# Shaping a nanobody against Pcc1

The target is the transcription factor Pcc1 from Methanomicrobiales.

Target sequence: MSSETSDVHEAVFRFMPDEPRLIYAAVLPELEDIGRSSASLSLDEDGCLTLSITGEDVPALRAALNTYLRLVMIAEEMQEVILP

Starting nanobody, numbered sequentially rather than by an antibody scheme: DVQLVESGGGLVNPGGSLRLSCAASGRTSSILVTGWFRQAPGKEREFVVAIFRSGFTVDAVSLEGRFTISRDNAKNTVYLQINSLRPEDTAVYYCASVVPDYYGYDDGDDIFDYWGQGTLVTVSS

A model of the two together, with the target as the first chain:
């Protein structure tokens, strides 16, 4: 089908937090301004948050993940167990 | 890098109020979150309140709304207003900030990247 797509580095994380609307409101405005990556956050009707990140390379992807996951943890104030 | 300096601590009577300041310098436009923590002698450091760059705030439920965070972007300063002070509020108060991990070199062990030196608040008993 396609030729080489080696430049695409993506991660998708799905969260089932206790207060998904609060986390969504806290984190969504911060997505626009970070580095060599792009990110999106969506909230579905079941309360599942999906954080999707694309990076230019693996370090960029990890940088965005580290940044946004820390924002999620702060927004929760408390840790939750995140299941795969 | 970001540098943070707290000020405004001191000795206050119970029931009083105090405003702490956290002045930021350096790459302040990179700051995504500024938070306040406190540590009483012999206790673990605990979260108090934080403000996101967007203005969204998160506070510890156990503090019953006595702690209010605000920000003056023109001065690169975040404030912590502490009302109805009680002896149990005696602690060293720290501000801390989160910045983006621009290069992917951060291993993510610490949630907050930069910390001030702390300012002591003593509430007389």
């Amino acid at each position: 089908m396609s030729s080489e797509t080696s430049d695409v580095h993506e991660a998708v994380f799905r969260f089932m937090p206790d207060e998904p609307r609060l986390i969504y409101a806290a984190v969504l405005p911060e997505l626009e301004d970070i580095g060599r990556s792009s990110a999106s956050l969506s909230l579905d009707e079941d309360g599942c948050l999906t954080l999707s990140i694309t990076g230019e390379d693996v370090p960029a992807l990890r940088a965005a993940l580290n940044t946004y996951l820390r924002l999620v943890m702060i927004a929760e104030e408390m840790q939750e167990v995140i299941l795969p | 890098d970001v540098q943070l300096v707290e000020s405004g601590g001191g000795l206050v009577n119970p029931g009083g109020s105090l405003r702490l300041s956290c002045a930021a310098s350096g790459r302040t436009s990179s700051i995504l979150v500024t938070g306040w923590f406190r540590q009483a002698p012999g206790k673990e450091r605990e979260f108090v309140v934080a403000i996101f760059r967007s203005g969204f705030t998160v506070d510890a439920v156990s503090l019953e709304g006595r702690f209010t965070i605000s920000r003056d972007n023109a001065k690169n300063t975040v404030y912590l207003q502490i009302n109805s002070l009680r002896p149990e509020d005696t602690a060293v108060y720290y501000c801390a900030s989160v910045v983006p991990d621009y290069y992917g070199y951060d291993d993510g062990d610490d949630i907050f990247d930069y910390w001030g030196q702390g300012t002591l608040v003593t509430v007389s008993s």

Every structure and outcome here is a computer prediction, with no laboratory measurement behind it.

## CDR2 and the neighbouring loops

The starting design serves as the parent until a candidate displaces it. The first candidate is L32I/F52Q/G104R. Binder L32 rests on target L71, F52 lies against target A26, E30, L71, I74 and A75, and G104 makes a backbone hydrogen bond to target R62. The modelled interface deteriorates. The pose shifts: I32 moves to target T67, R104 finds no steady partner, and Q52 bonds to the target A26 backbone but leaves I74 and A75. Lost hydrophobic coverage may contribute.

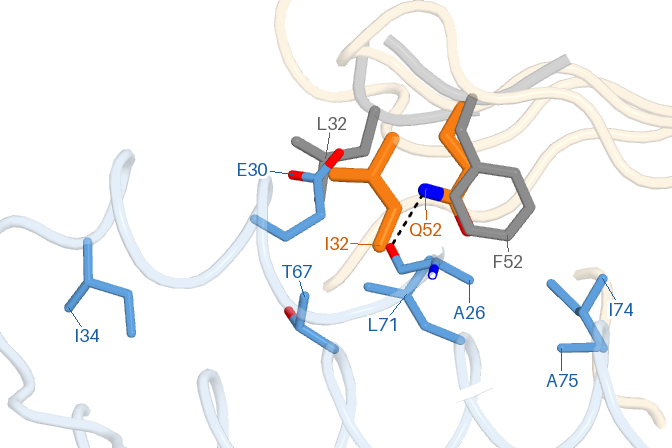
F52Q and L32I near target A26, L71 and I74, with old side chains gray, new ones orange and target residues blue. These views use one predicted model apiece and draw its polar contacts as dashes; the description keeps to bonds found in a majority of the models.

F52I alone changes the ring covering that largely nonpolar patch. Computed binding goes down sharply, and no reliable pose emerges. Hydrophobicity is apparently not enough, and the ring's breadth probably matters.

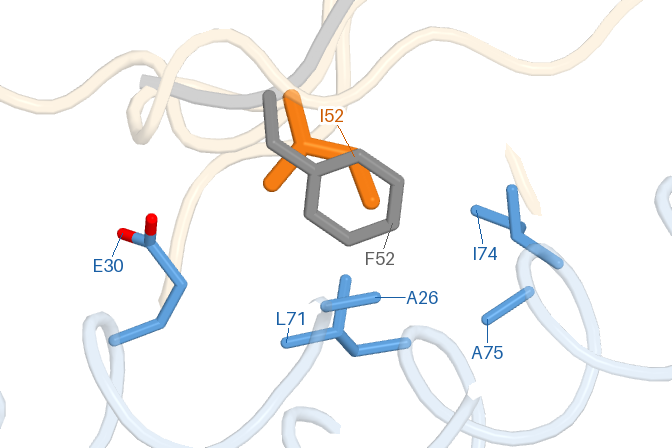
F52I beside target A26, E30, L71, I74 and A75.

F52K/F56I/G104A revisits that ring and the bond to target R62, and changes binder F56, which sits on target L22, A25 and A26. Predicted affinity decreases. In a shifted pose, K52 touches only target A26 and E30, I56 slides to P29, and A104 merely grazes R70. Contacts gained elsewhere apparently cannot make up for the missing rings.

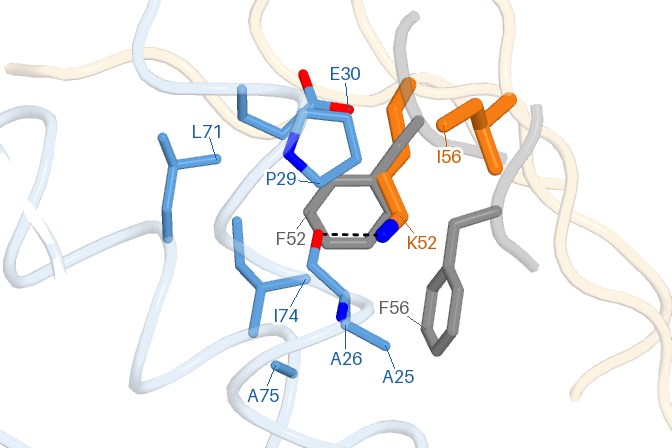
F52K and F56I near target A26, P29, E30 and L71.

## CDR3 and the helical face

In P100R/G108M, the binder's proline starts against target I34, while the glycine has no steady partner. Computed binding is essentially unchanged, so the parent stays. R100 hydrogen-bonds to target Y68 and the E30 backbone, and M108 brushes N66, R70 and M73. The pose also shifts and sheds other contacts, perhaps cancelling these gains.

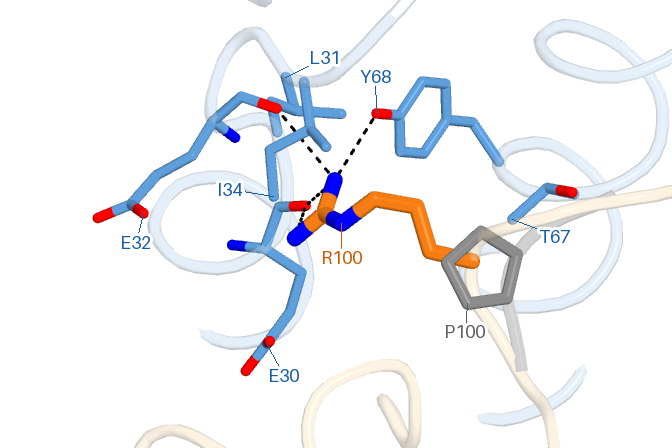
P100R near target E30, I34 and Y68.

V58L/V98M replaces two valines that scarcely reach the target: V58 near its I74, A75 and E77, and V98 near its R70, L71 and I74. The modelled interface improves, making this the parent. L58 now nestles against target L22, I74, A75 and M78, and M98 against T67, R70 and L71. Longer nonpolar side chains probably fill empty space, though their separate contributions are unknown.

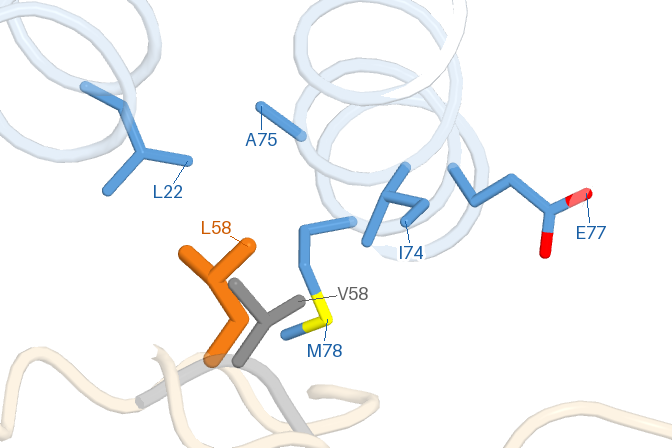
V58L among target L22, I74, A75 and M78.

Next comes V99Y/I111Y. Both original residues make backbone hydrogen bonds to target R70, and I111 also leans on target M73 and I74. The pair is predicted to impair binding. Both bonds survive and Y111 adds one to target E77, but binder V33 and F52 lose target I74. The bulky rings may disturb nearby packing.

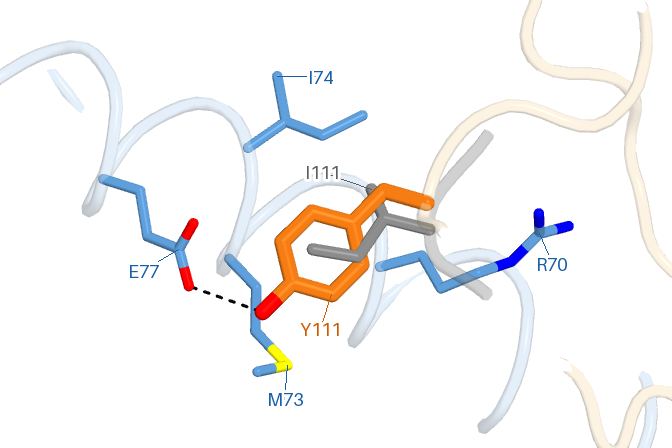
I111Y beside target R70, M73, I74 and E77.

## The acidic edge and the hydrophobic centre

R53H replaces a binder arginine that forms salt bridges with target E30 and E32. Predicted affinity holds about level, and the parent is retained. H53 makes a backbone hydrogen bond to target E30 instead, suggesting that these salt bridges are dispensable.

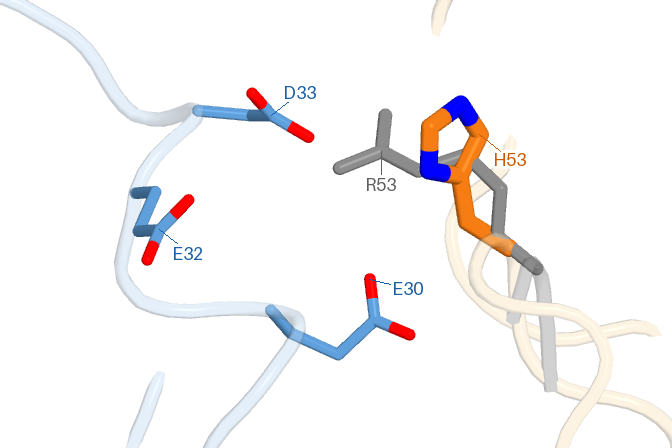
R53H near target E30 and E32.

M98Y/Y102D changes the methionine on target T67, R70 and L71 and a tyrosine on target I34. The modelled interaction gets weaker. Y98 adds target I74, but binder F52 loses it, V99 loses its bond to target R70, and D102 hardly touches anything. Crowding at 98 or lost packing at 102 could be responsible.

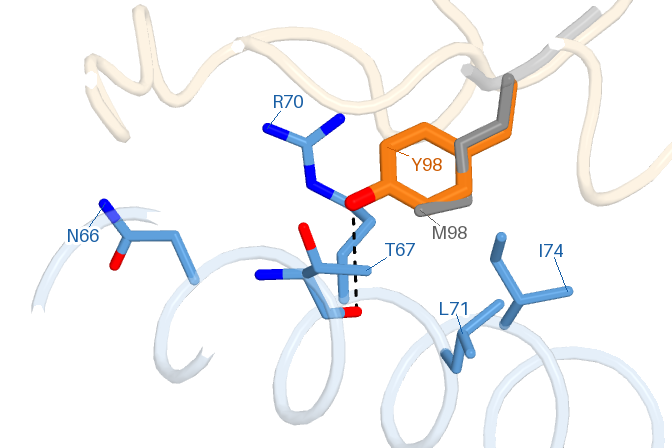
M98Y against target T67, R70, L71 and I74.

L32Q/R53D/F112L alters the binder residues that meet target L71, the E30/E32 pair and I74, respectively. Computed binding goes down steeply. L112 keeps its contact, but Q32 abandons target L71 for the E30 backbone, and D53 brings a negative charge close to E30. Repulsion and lost packing are both plausible causes.

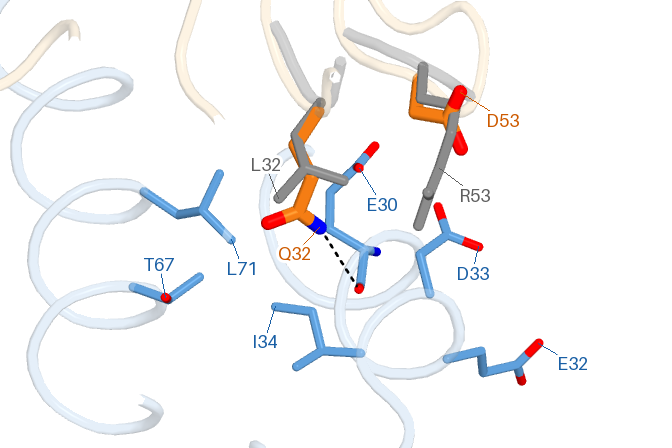
L32Q and R53D near target E30, E32 and L71.

V33M lengthens a CDR1 residue that rests on target I74. The modelled interface deteriorates severely. With no trustworthy pose to inspect, we can only infer that this site has little spare room.

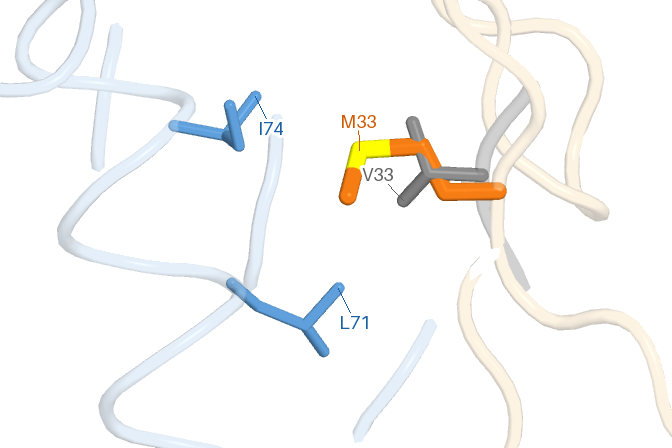
V33M near target L71 and I74.

## Around target E32, I34 and T67

P100R returns alone, on the parent carrying L58 and M98, again replacing the proline on target I34. Predicted affinity increases, and this candidate becomes the parent. R100 forms a salt bridge with target E32 and lies along T67. A long, positive side chain seems to suit this acidic loop. The earlier neutral result involved a different parent and an accompanying replacement.

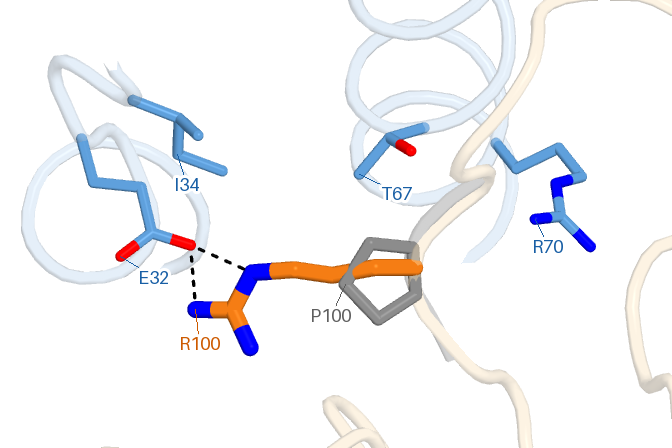
P100R near target E32, I34 and T67.

L32F/R53K/R100N changes that arginine, the leucine on target L71, and binder R53, which now only grazes target E30. The modelled interaction gets much weaker. F32 adds contacts with target I34 and T67, and K53 remains marginal. N100 barely reaches the surface, so losing the bridge to target E32 is a likely contributor.

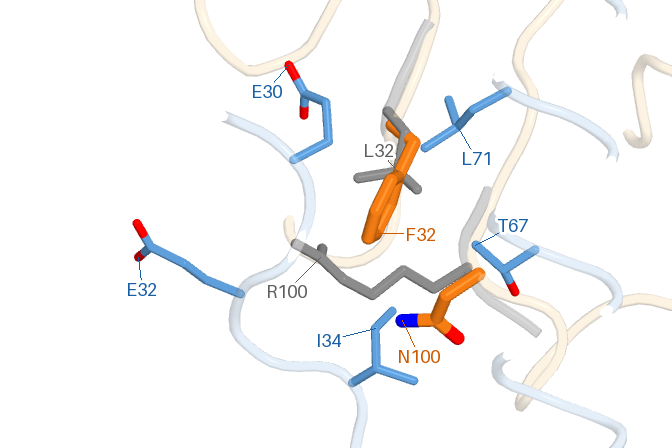
R100N and L32F near target E32, I34, T67 and L71.

## Around target L71 and I74

In M98I/Y103D, the methionine spans target T67, R70, L71 and I74, while the tyrosine just brushes target P59 and A63. The combination is predicted to impair binding greatly. I98 keeps only target L71 and I74, D103 has no steady partner, and binder V33 and F52 lose packing. Methionine's unbranched reach may fit better, although D103 could share the blame.

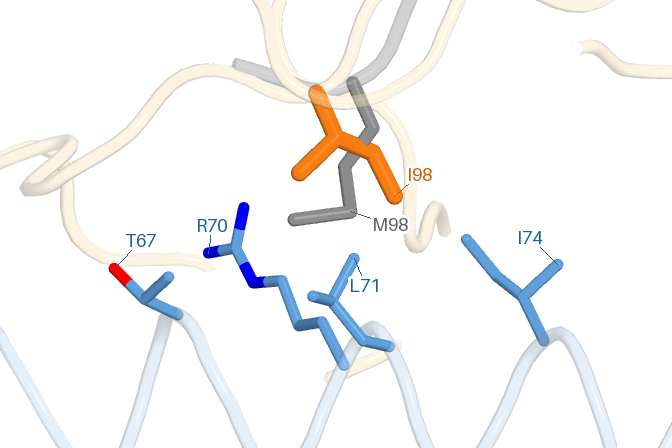
M98I beside target T67, R70, L71 and I74.

F52I/R100Y removes the ring on target A26, E30, L71 and I74 together with the arginine on target E32 and T67. Predicted affinity decreases markedly. The pose shifts, I52 misses target I74, and Y100 keeps T67 without the salt bridge. This agrees with F52I alone, though both replacements may cost something.

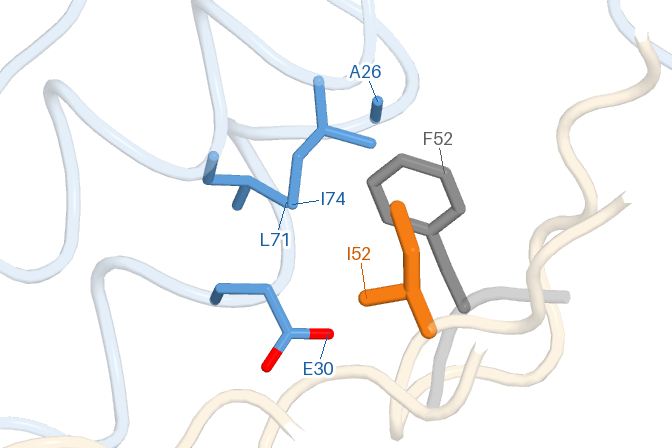
F52I near target A26, E30, L71 and I74.

## The CDR2 tip and the far end of CDR3

S54T/D107S changes a serine that touches target P29 and hydrogen-bonds to E30, and an aspartate that skims target R62. Computed binding goes down. T54 keeps the serine's contacts, S107 skims target R70, and binder D106 loses its backbone bond to target N66. These modest differences do not clearly explain the result.

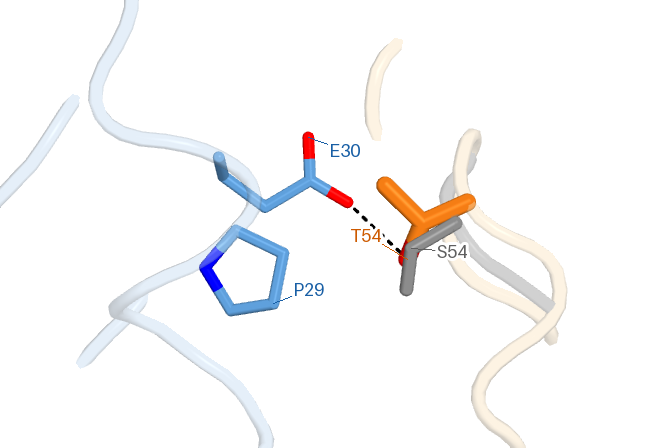
S54T beside target P29 and E30.

Now consider D106S/G108M/I111L. Binder D106 has that bond to target N66, G108 has no steady partner, and I111 meets target R70, M73 and I74. The modelled interaction gets stronger, and all three replacements pass into the parent. S106 keeps the backbone bond and adds a hydrogen bond to target R70. M108 lies across target N66, L69 and R70, while L111 trades the backbone bond to R70 for packing. Broader coverage of this helix is the likely benefit, but no single replacement can be credited.

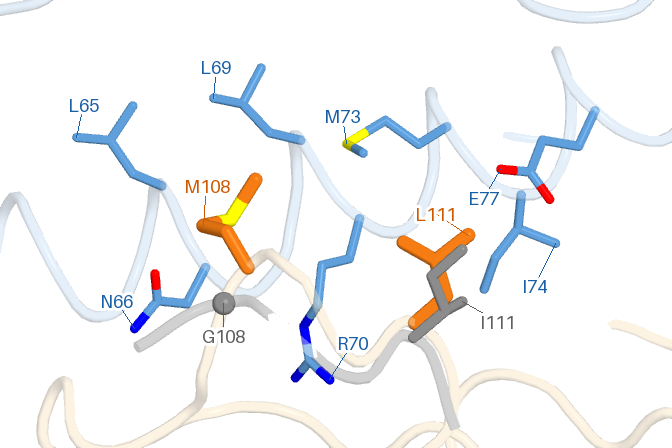
I111L and G108M along target N66, L69, R70, M73 and I74.

## The target's E30 to I34 stretch

R100P restores the original proline. In this parent, the arginine bridges to target E32, hydrogen-bonds to Y68 and the E30 backbone, and lies against I34 and T67. The modelled interface deteriorates. P100 retains only target I34, which supports the value of arginine's polar network.

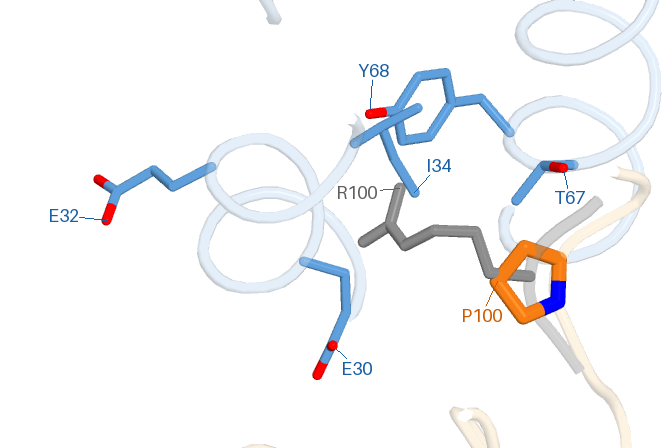
R100P near target E30, E32, I34, T67 and Y68.

R53G/F56W/R100P combines that reversion with changes to binder R53, again bridging to target E30 and E32, and F56, on target L22, A25 and A26. Computed binding goes down a long way. G53 and P100 make only glancing contacts, and W56 loses target L22. Removing both arginines probably leaves the acidic edge without a partner, though the larger ring may also hurt.

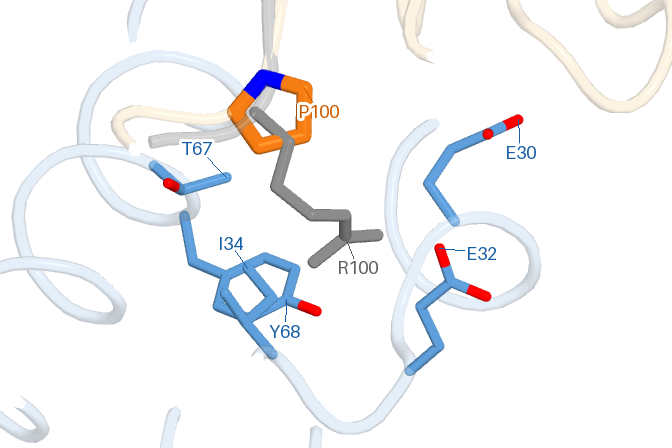
R100P beside target E30, E32, I34 and Y68.

## What the target asks of a binder

The best design carries V58L/V98M/P100R/D106S/G108M/I111L. Its modelled interface is confident, and its predicted affinity is far above that of the start.

Final sequence: DVQLVESGGGLVNPGGSLRLSCAASGRTSSILVTGWFRQAPGKEREFVVAIFRSGFTLDAVSLEGRFTISRDNAKNTVYLQINSLRPEDTAVYYCASMVRDYYGYSDMDDLFDYWGQGTLVTVSS

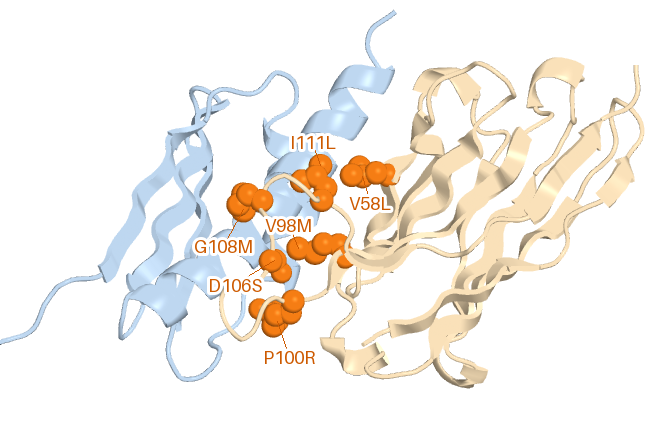
The final complex, with the target pale blue, the binder pale orange and side chains that differ from the start as orange spheres.

The predictions favor close nonpolar coverage of the target's helices. In the binder, this means phenylalanine at 52 over target A26 and L71, and a compact valine at 33. Leucine at 58 and methionine at 98, supported as a pair, extend the coverage toward target M78 and T67. Binder L32, F56 and F112 also stay, although they were only varied in combinations.

At the acidic edge, the models favor arginine at binder 100, reaching target E32 and Y68, while S54 bonds to target E30 and position 53 tolerates histidine. Target N66 and R70 anchor CDR3 through binder D101, D113 and the jointly introduced S106, M108 and L111.

The predictions argue against isoleucine at binder 52, methionine at 33 and proline at 100. Less directly, they discourage polar residues at 52, a negative charge beside target E30, and bulky rings that gain contacts while displacing their neighbours from target I74.